Mutating a minibinder against a bacterial DUF4440 domain-containing protein

The starting design was a helical minibinder of 63 residues, modeled against a bacterial DUF4440 domain-containing protein. All structures and outcomes described here came from computation, and none from experiment.

Target sequence: MIYKTKSKLLMVILFCMNSIIINSQTNKTEKMTVEQQNVLNTIEKMTTAFQNKKIDEVMACYEPNAVVVFEPELPISDTNVLKEMFTKMSMLNPIFTYSGHEVFITGNIATHITPWKMTAKAPDGTDIKESGLSIAVLRKQDDGTWLMILDNPHGQFLMNK

Starting design: MIDVKKVRKEFGGAKGSLFVNELLMAVEDLRANPNKSEDEKRRLRIVERLLEKYVEREERKRQ

Predicted complex (target, then binder):
Amino acid sequence: MIYKTKSKLLMVILFCMNSIIINSQTNKTEKMTVEQQNVLNTIEKMTTAFQNKKIDEVMACYEPNAVVVFEPELPISDTNVLKEMFTKMSMLNPIFTYSGHEVFITGNIATHITPWKMTAKAPDGTDIKESGLSIAVLRKQDDGTWLMILDNPHGQFLMNK
Amino acid sequence: MIDVKKVRKEFGGAKGSLFVNELLMAVEDLRANPNKSEDEKRRLRIVERLLEKYVEREERKRQ
Repeated sequence: MIYKTKSKLLMVILFCMNSIIINSQTNKTEKMTVEQQNVLNTIEKMTTAFQNKKIDEVMACYEPNAVVVFEPELPISDTNVLKEMFTKMSMLNPIFTYSGHEVFITGNIATHITPWKMTAKAPDGTDIKESGLSIAVLRKQDDGTWLMILDNPHGQFLMNK
Repeated sequence: MIDVKKVRKEFGGAKGSLFVNELLMAVEDLRANPNKSEDEKRRLRIVERLLEKYVEREERKRQ
């Protein structure tokens, strides 16, 4: 009789899981709407591509005229300069850790906020460690994906003056 | 013309950020290419100016 009970439980779990997938919205990812998760997916896709040195995939997470603030007070929007800088930064093998995500959506504009920590290797083989507060602004595309129009990983800058 | 060796010694390596370390690499690589396209020449001017501004900002912090 144990096997019959387990078999019925398995069928109920599968049926419930289909219903839950349709209605699911509440984990760390469960408190996010589908659109908020779509915004976060762009950030995670960019980070994964960058750590894997897939620079064309990194650039594909940005609109062509996006502004990136690699360093406070020094915004860059030149696509080929951005590509050069992402390429060189990736050679230092950065690894990012995020300690939470906030996503705010108004129409076709979203803001993503995350505290980050990063480790990398300097050219002499020694460790680089950094942290900050990333603020990204994204725009919804005609195909329903979200792309960055502003990427500022130094949102904490004015707090440290 | 900014002295990359001096900047690397003072601001690079483990004491430098990801930004300054990659910027030094970018300037060195572009300077080493004798057959730069017009886009590569423009990129070199931009990254050199960024490195100059970084050094100026870091020196202001010492004041």

The binder met the target mainly through its second and third helices. On helix 2, L18, F19 and M25 covered a largely nonpolar surface that included target F70, L74, M85, M89, M91, L92 and M118, while D29 formed a salt bridge with target K88. Helix 3 laid I46 against target V81 and L50 against target L74 and I76, and its R42, R43 and R57 paired with target D78, E84 and E71, respectively. Each mutant was made from the working design, meaning the best one so far, and compared with it.

1. The mutation was F to L at position 19, on helix 2, where the phenyl ring had rested against target F70, E71, L74 and M85. When it was modeled, the complex was destabilized, and the starting design stayed. Leucine kept F70 and E71 and reached M89, but lost L74 and M85. A smaller, branched side chain probably could not span this patch as the flat ring did.

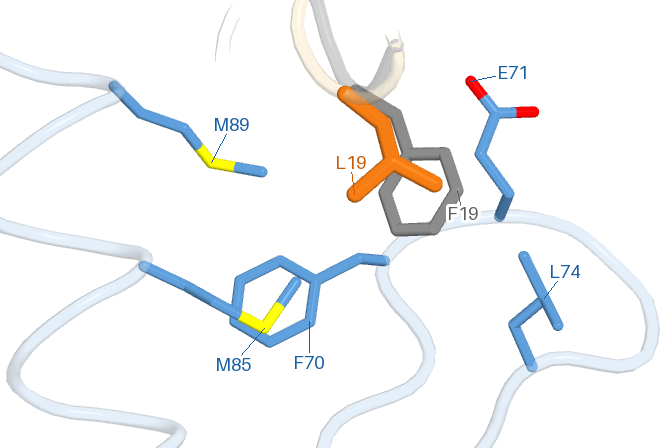
F to L at binder position 19 near target F70, E71, L74, M85 and M89, with the old side chain gray, the new one orange and target residues blue. These views use one predicted model apiece and draw its polar contacts as dashes; the text goes by what most predictions agree on, which may be fewer bonds.

2. The mutation was E to K at position 22, where the glutamate on helix 2 had lain along target M85, K88 and M89. The predicted interaction was severely undermined, and the mutant was dropped. Lysine still touched K88 and M89 but not M85, and binder N21 and M25 both came away from target P123. A long, positive side chain was probably a poor fit between a target lysine and a methionine.

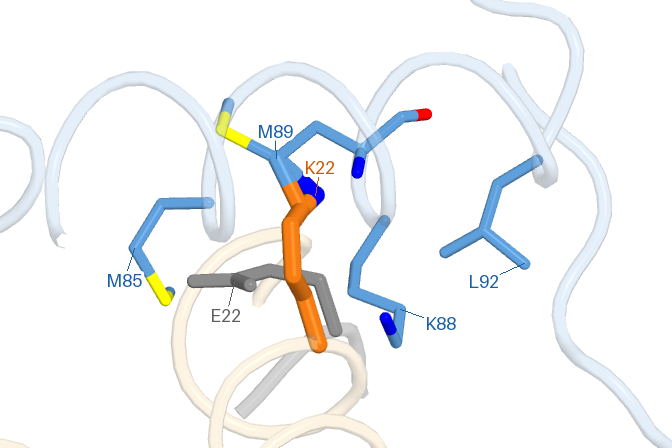
E to K at binder position 22, with target M85, K88, M89 and L92.

3. The mutation was A to P at position 26, a helix 2 alanine that sat against target E84. This binder was predicted to stick less well than the working design and was set aside. Proline only grazed target K88, and binder L18 lost its contact with target M118 and its backbone hydrogen bond to E130. Proline has no amide hydrogen to donate within a helix, so it may have distorted the segment carrying these contacts.

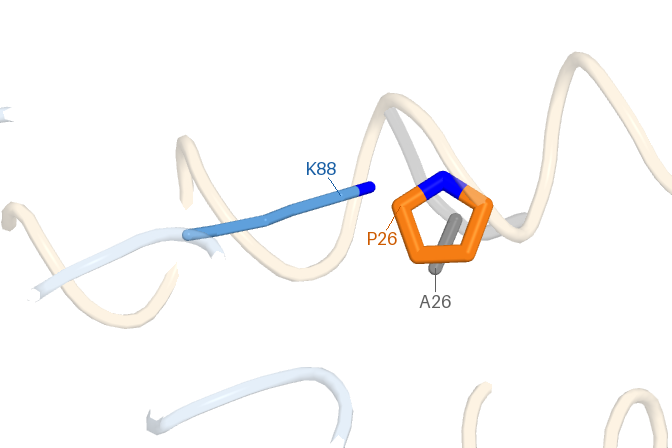
A to P at binder position 26 near target K88, with the old binder superimposed on the new pose.

4. The mutation was D to Q at position 29, further along helix 2, where the aspartate had touched target K88 and formed a salt bridge with it. The modeled complex was likely much looser, so the working design stood. Glutamine made a hydrogen bond to K88 instead, while binder M25 lost target M91 and binder A26 lost target E84. The longer side chain may have disturbed the seating of the helix, though the contacts did not fully explain so large a drop.

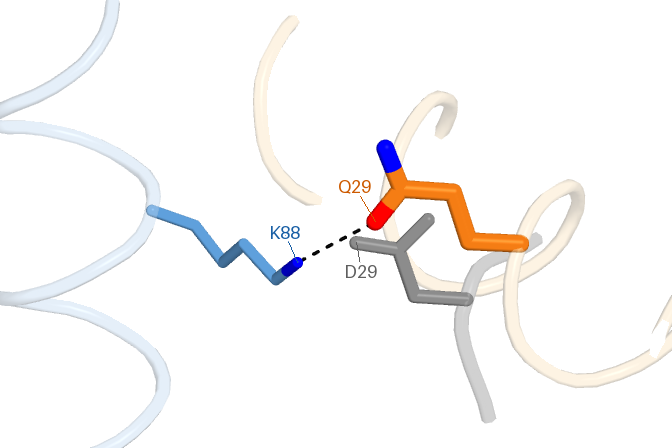
D to Q at binder position 29, with target K88.

5. The mutation was Y to F at position 54, on helix 3, whose ring had leaned on target E71. In the model, the stability of the complex was essentially unaffected, and tyrosine was retained. Phenylalanine made the same contact with E71, suggesting that the hydroxyl contributed little.

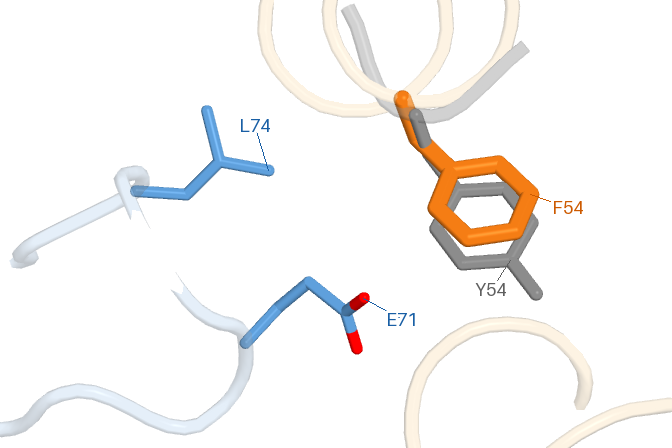
Y to F at binder position 54, with target E71 and L74.

6. The mutation was L to I at position 18. This helix 2 leucine had nestled among target M89, L92 and M118, with a backbone hydrogen bond to E130. The predicted interaction was strengthened, and the mutant became the working design. Isoleucine kept all of those contacts and also pressed against E130, while binder L23 picked up target M85. Moving the branch closer to the backbone may have improved the fit without sacrificing any hydrophobic character.

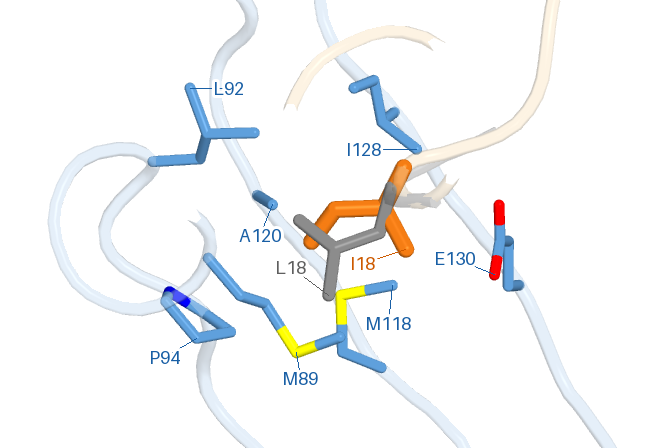
L to I at binder position 18, with target M89, L92, P94, M118, A120, I128 and E130.

7. The mutation was L to K at position 50, a helix 3 leucine that touched target I76 in the working design. This binder was predicted to stick far less well and was discarded. The model could not place it reliably on the target, so there were no new contacts to read. The likely cost was putting a charge against a nonpolar surface, where it would shed water without finding a partner.

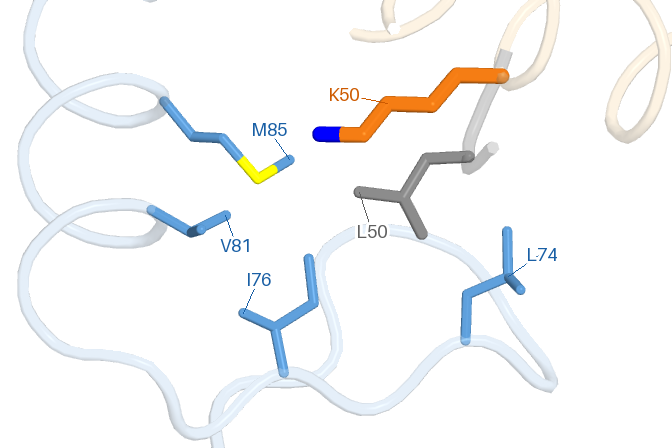
L to K at binder position 50, with target L74, I76, V81 and M85.

8. The mutation was A to S at position 26, where the methyl group still met target E84. The computed complex was likely looser, and alanine stayed. Serine made only faint contact with E84 and K88, and binder I18 gave up its packing against target E130. Serine is more polar than alanine and less inclined to form a helix, and either property could have counted against it.

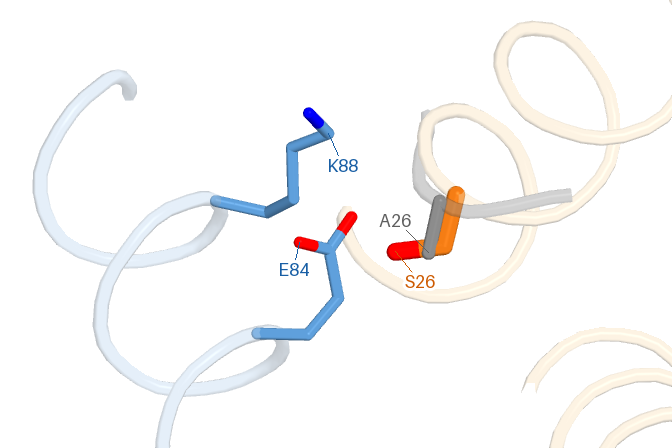
A to S at binder position 26, with target E84 and K88.

9. The mutation was R to L at position 57, on helix 3. In the working design, this arginine lay against target E71, formed salt bridges with E71 and E73, and hydrogen bonded to the backbone of P72. When the mutation was modeled, the complex was stabilized, and the mutant became the working design. Leucine settled against E73 and L74. Binder S17 gained a hydrogen bond to target E71 and binder F19 reached target I76 and M89, although binder A14 and I18 lost their backbone hydrogen bonds. Exposed salt bridges often yield little once desolvation is paid for, so nonpolar contact with this target loop may have been worth more.

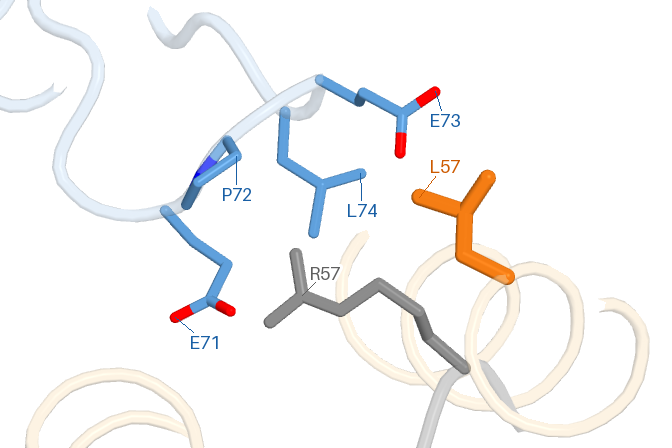
R to L at binder position 57, with target E71, P72, E73 and L74.

10. The mutation was L to Q at position 30, a helix 2 leucine that only brushed target E84. The predicted interaction was badly undermined, and leucine was kept. No trustworthy arrangement of the complex emerged, and so slight an original contact could hardly account for that. The leucine may have helped hold the binder's own helices together, a job that a polar amide would do poorly.

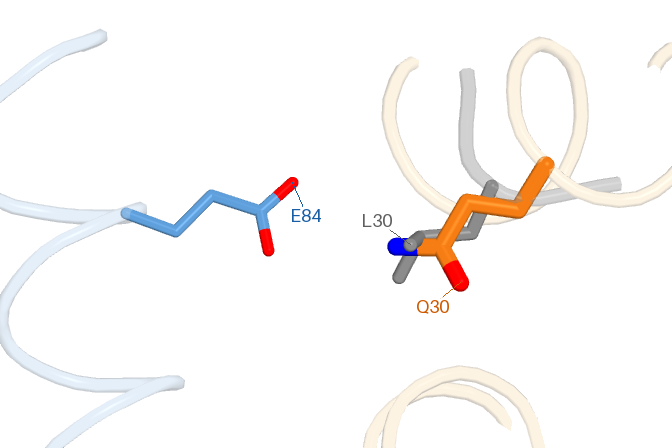
L to Q at binder position 30, with target E84.

11. The mutation was E to A at position 22, where the glutamate now touched target K88 and M89. This binder was expected to stick better and took over as the working design. Alanine kept both contacts, binder I18 gained target P94 and M118 while losing I128, and binder A14 recovered its backbone hydrogen bond to target T126. Given the lysine result too, this site seemed to prefer a small, uncharged residue, which may have let the helix settle without partly burying a charge.

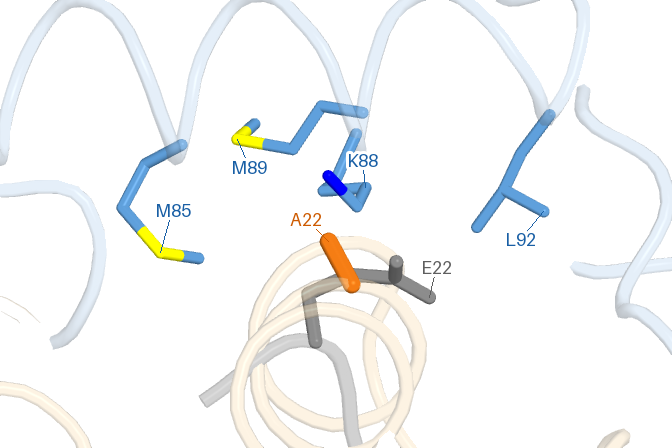
E to A at binder position 22, with target M85, K88, M89 and L92.

12. The mutation was D to T at position 39, on helix 3, where the aspartate had touched and hydrogen bonded to target N80. The modeled complex was likely no tighter or looser, and the working design was unchanged. Threonine scarcely reached N80, and binder R43 shifted its packing from target N80 to E84. The lost hydrogen bond was probably of little value, as water could have replaced it.

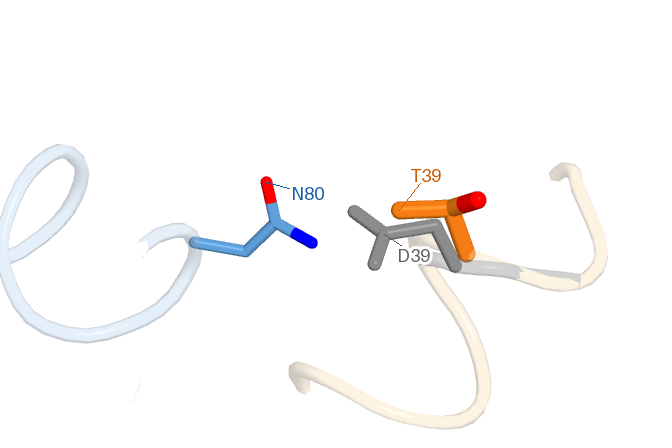
D to T at binder position 39, with target N80.

13. The mutation was L to F at position 23, a helix 2 leucine in contact with target M85. In the model, the complex was about as stable as before, so the mutation was not adopted. The ring kept M85 and added target F70 and E71. However, binder F19 traded target E71 and I76 for M89, P153 and H154, and binder S17 lost its hydrogen bond to E71. The extra bulk seemed to redistribute contacts, with gains and losses canceling.

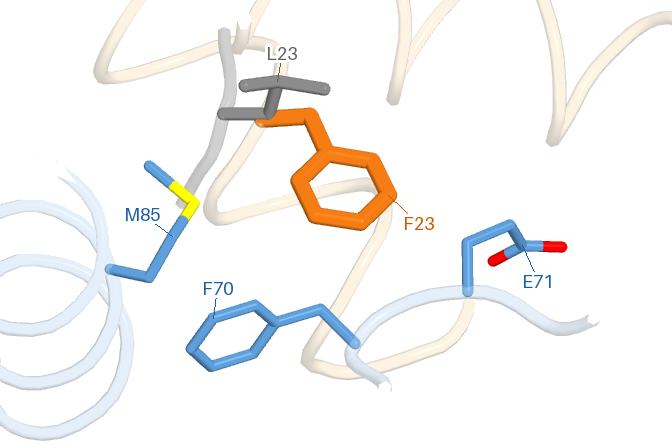
L to F at binder position 23, with target F70, E71 and M85.

14. The mutation was R to K at position 43, where the helix 3 arginine had touched target N80 and formed a salt bridge with E84. The predicted strength of the interaction was preserved, and arginine remained. Lysine left N80 but lay against E84 and kept the salt bridge, so either positive side chain appeared to serve.

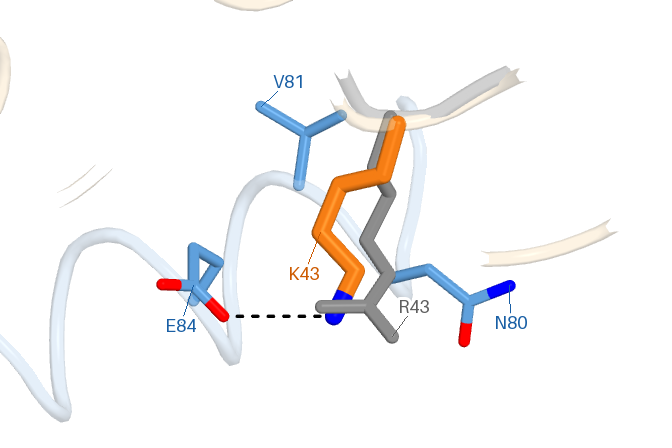
R to K at binder position 43, with target N80, V81 and E84.

15. The mutation was A to G at position 26, removing the methyl group that touched target E84. This binder was predicted to stick less well and was not carried forward. Glycine came only marginally within reach of E84 and K88. Proline, serine and glycine all favor a helix less than alanine does, and all three weakened the contact with E84, so either effect could explain their shared result.

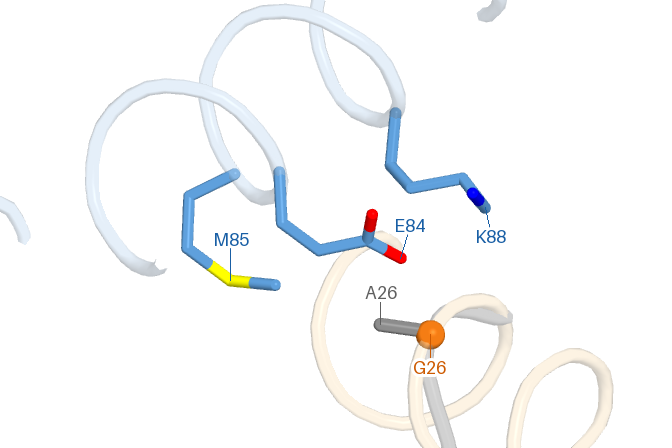
A to G at binder position 26, with target E84, M85 and K88.

16. The mutation was D to T at position 29, where the aspartate still held its salt bridge to target K88. The computed complex was likely about as tight as before, and aspartate was left in place. Threonine rested against K88 with no charge pairing. The salt bridge therefore looked dispensable, and the earlier penalty for glutamine more plausibly reflected its length or shape than its lack of charge.

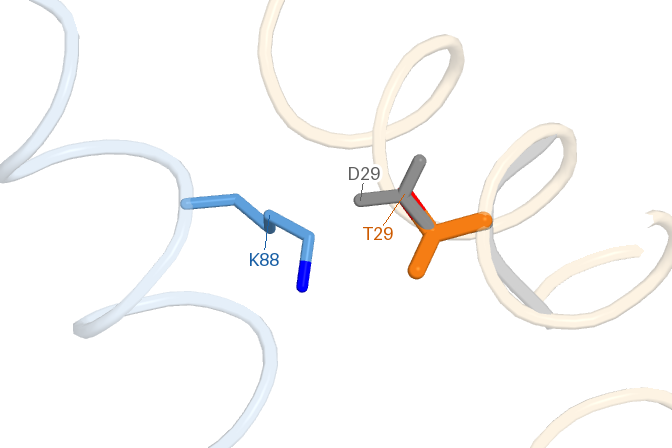
D to T at binder position 29, with target K88.

17. The mutation was I to V at position 46, a helix 3 isoleucine lying against target V81. Modeling left the stability of the complex much the same, and isoleucine stayed. Valine still reached V81, so the extra carbon of isoleucine apparently added little.

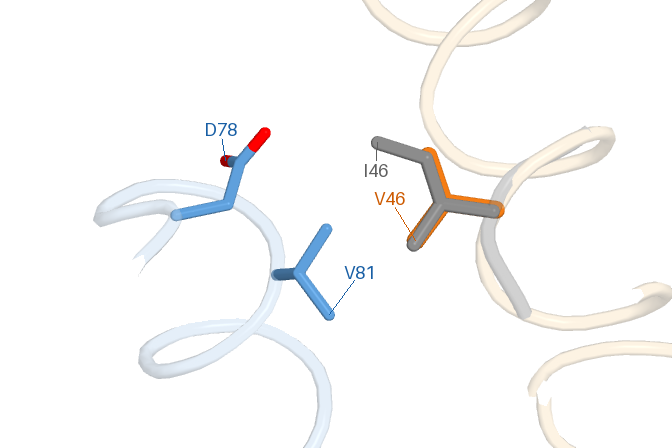
I to V at binder position 46, with target D78 and V81.

18. The mutation was F to Y at position 11, on helix 1, which had no consistent contact with the target. The predicted interaction was preserved, and the working design was kept. Tyrosine also stayed clear of the target. Binder E58 came close to the like charge of target E71, with no evident cost.

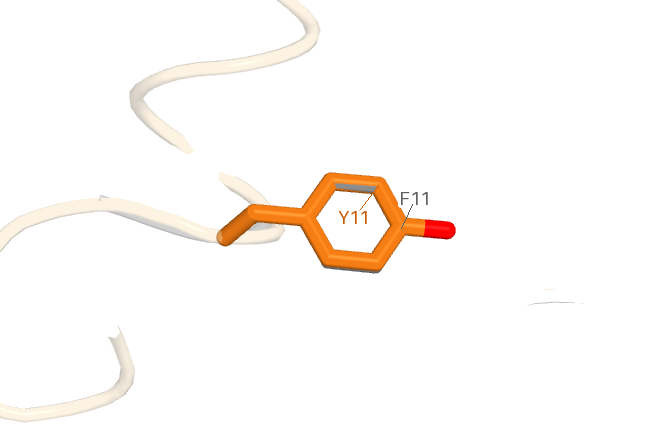
F to Y at binder position 11, with no target residue close enough to be drawn.

The best design overall was mutant 11, which combined L to I at position 18, R to L at position 57 and E to A at position 22. It was predicted to bind far better than the starting design, and its interface was modeled with confidence.

Final design: MIDVKKVRKEFGGAKGSIFVNALLMAVEDLRANPNKSEDEKRRLRIVERLLEKYVELEERKRQ

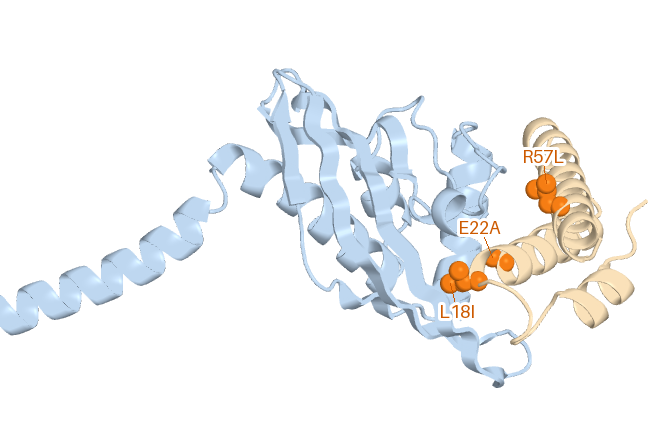
The whole final complex, with the target pale blue, the binder pale orange and the side chains that differ from the start as orange spheres.

Taken together, the predictions favored a well-fitted nonpolar face on helix 2: isoleucine at binder position 18 against target M89, L92, P94 and M118, an aromatic ring at 19 against F70, E71, I76 and M85, and alanine at 22 and 26 beside K88, M89 and E84. Binder M25 also made broad contact but was never varied. On helix 3, they favored leucine at 50 against target I76 and at 57 against E73 and L74. Leucine at binder position 30 also seemed important, perhaps for the fold.

There was more latitude elsewhere. Binder positions 23, 46 and 54 accepted related hydrophobic side chains, 43 took either arginine or lysine opposite target E84, and 29 and 39 accepted threonine in place of aspartate. The predictions argued against lysine at 22 or 50, glutamine at 29 or 30, shrinking the ring at 19 to leucine, and helix-weakening residues at 26. Overall, they favored close nonpolar fit and sound helices over pairing every charge on the target.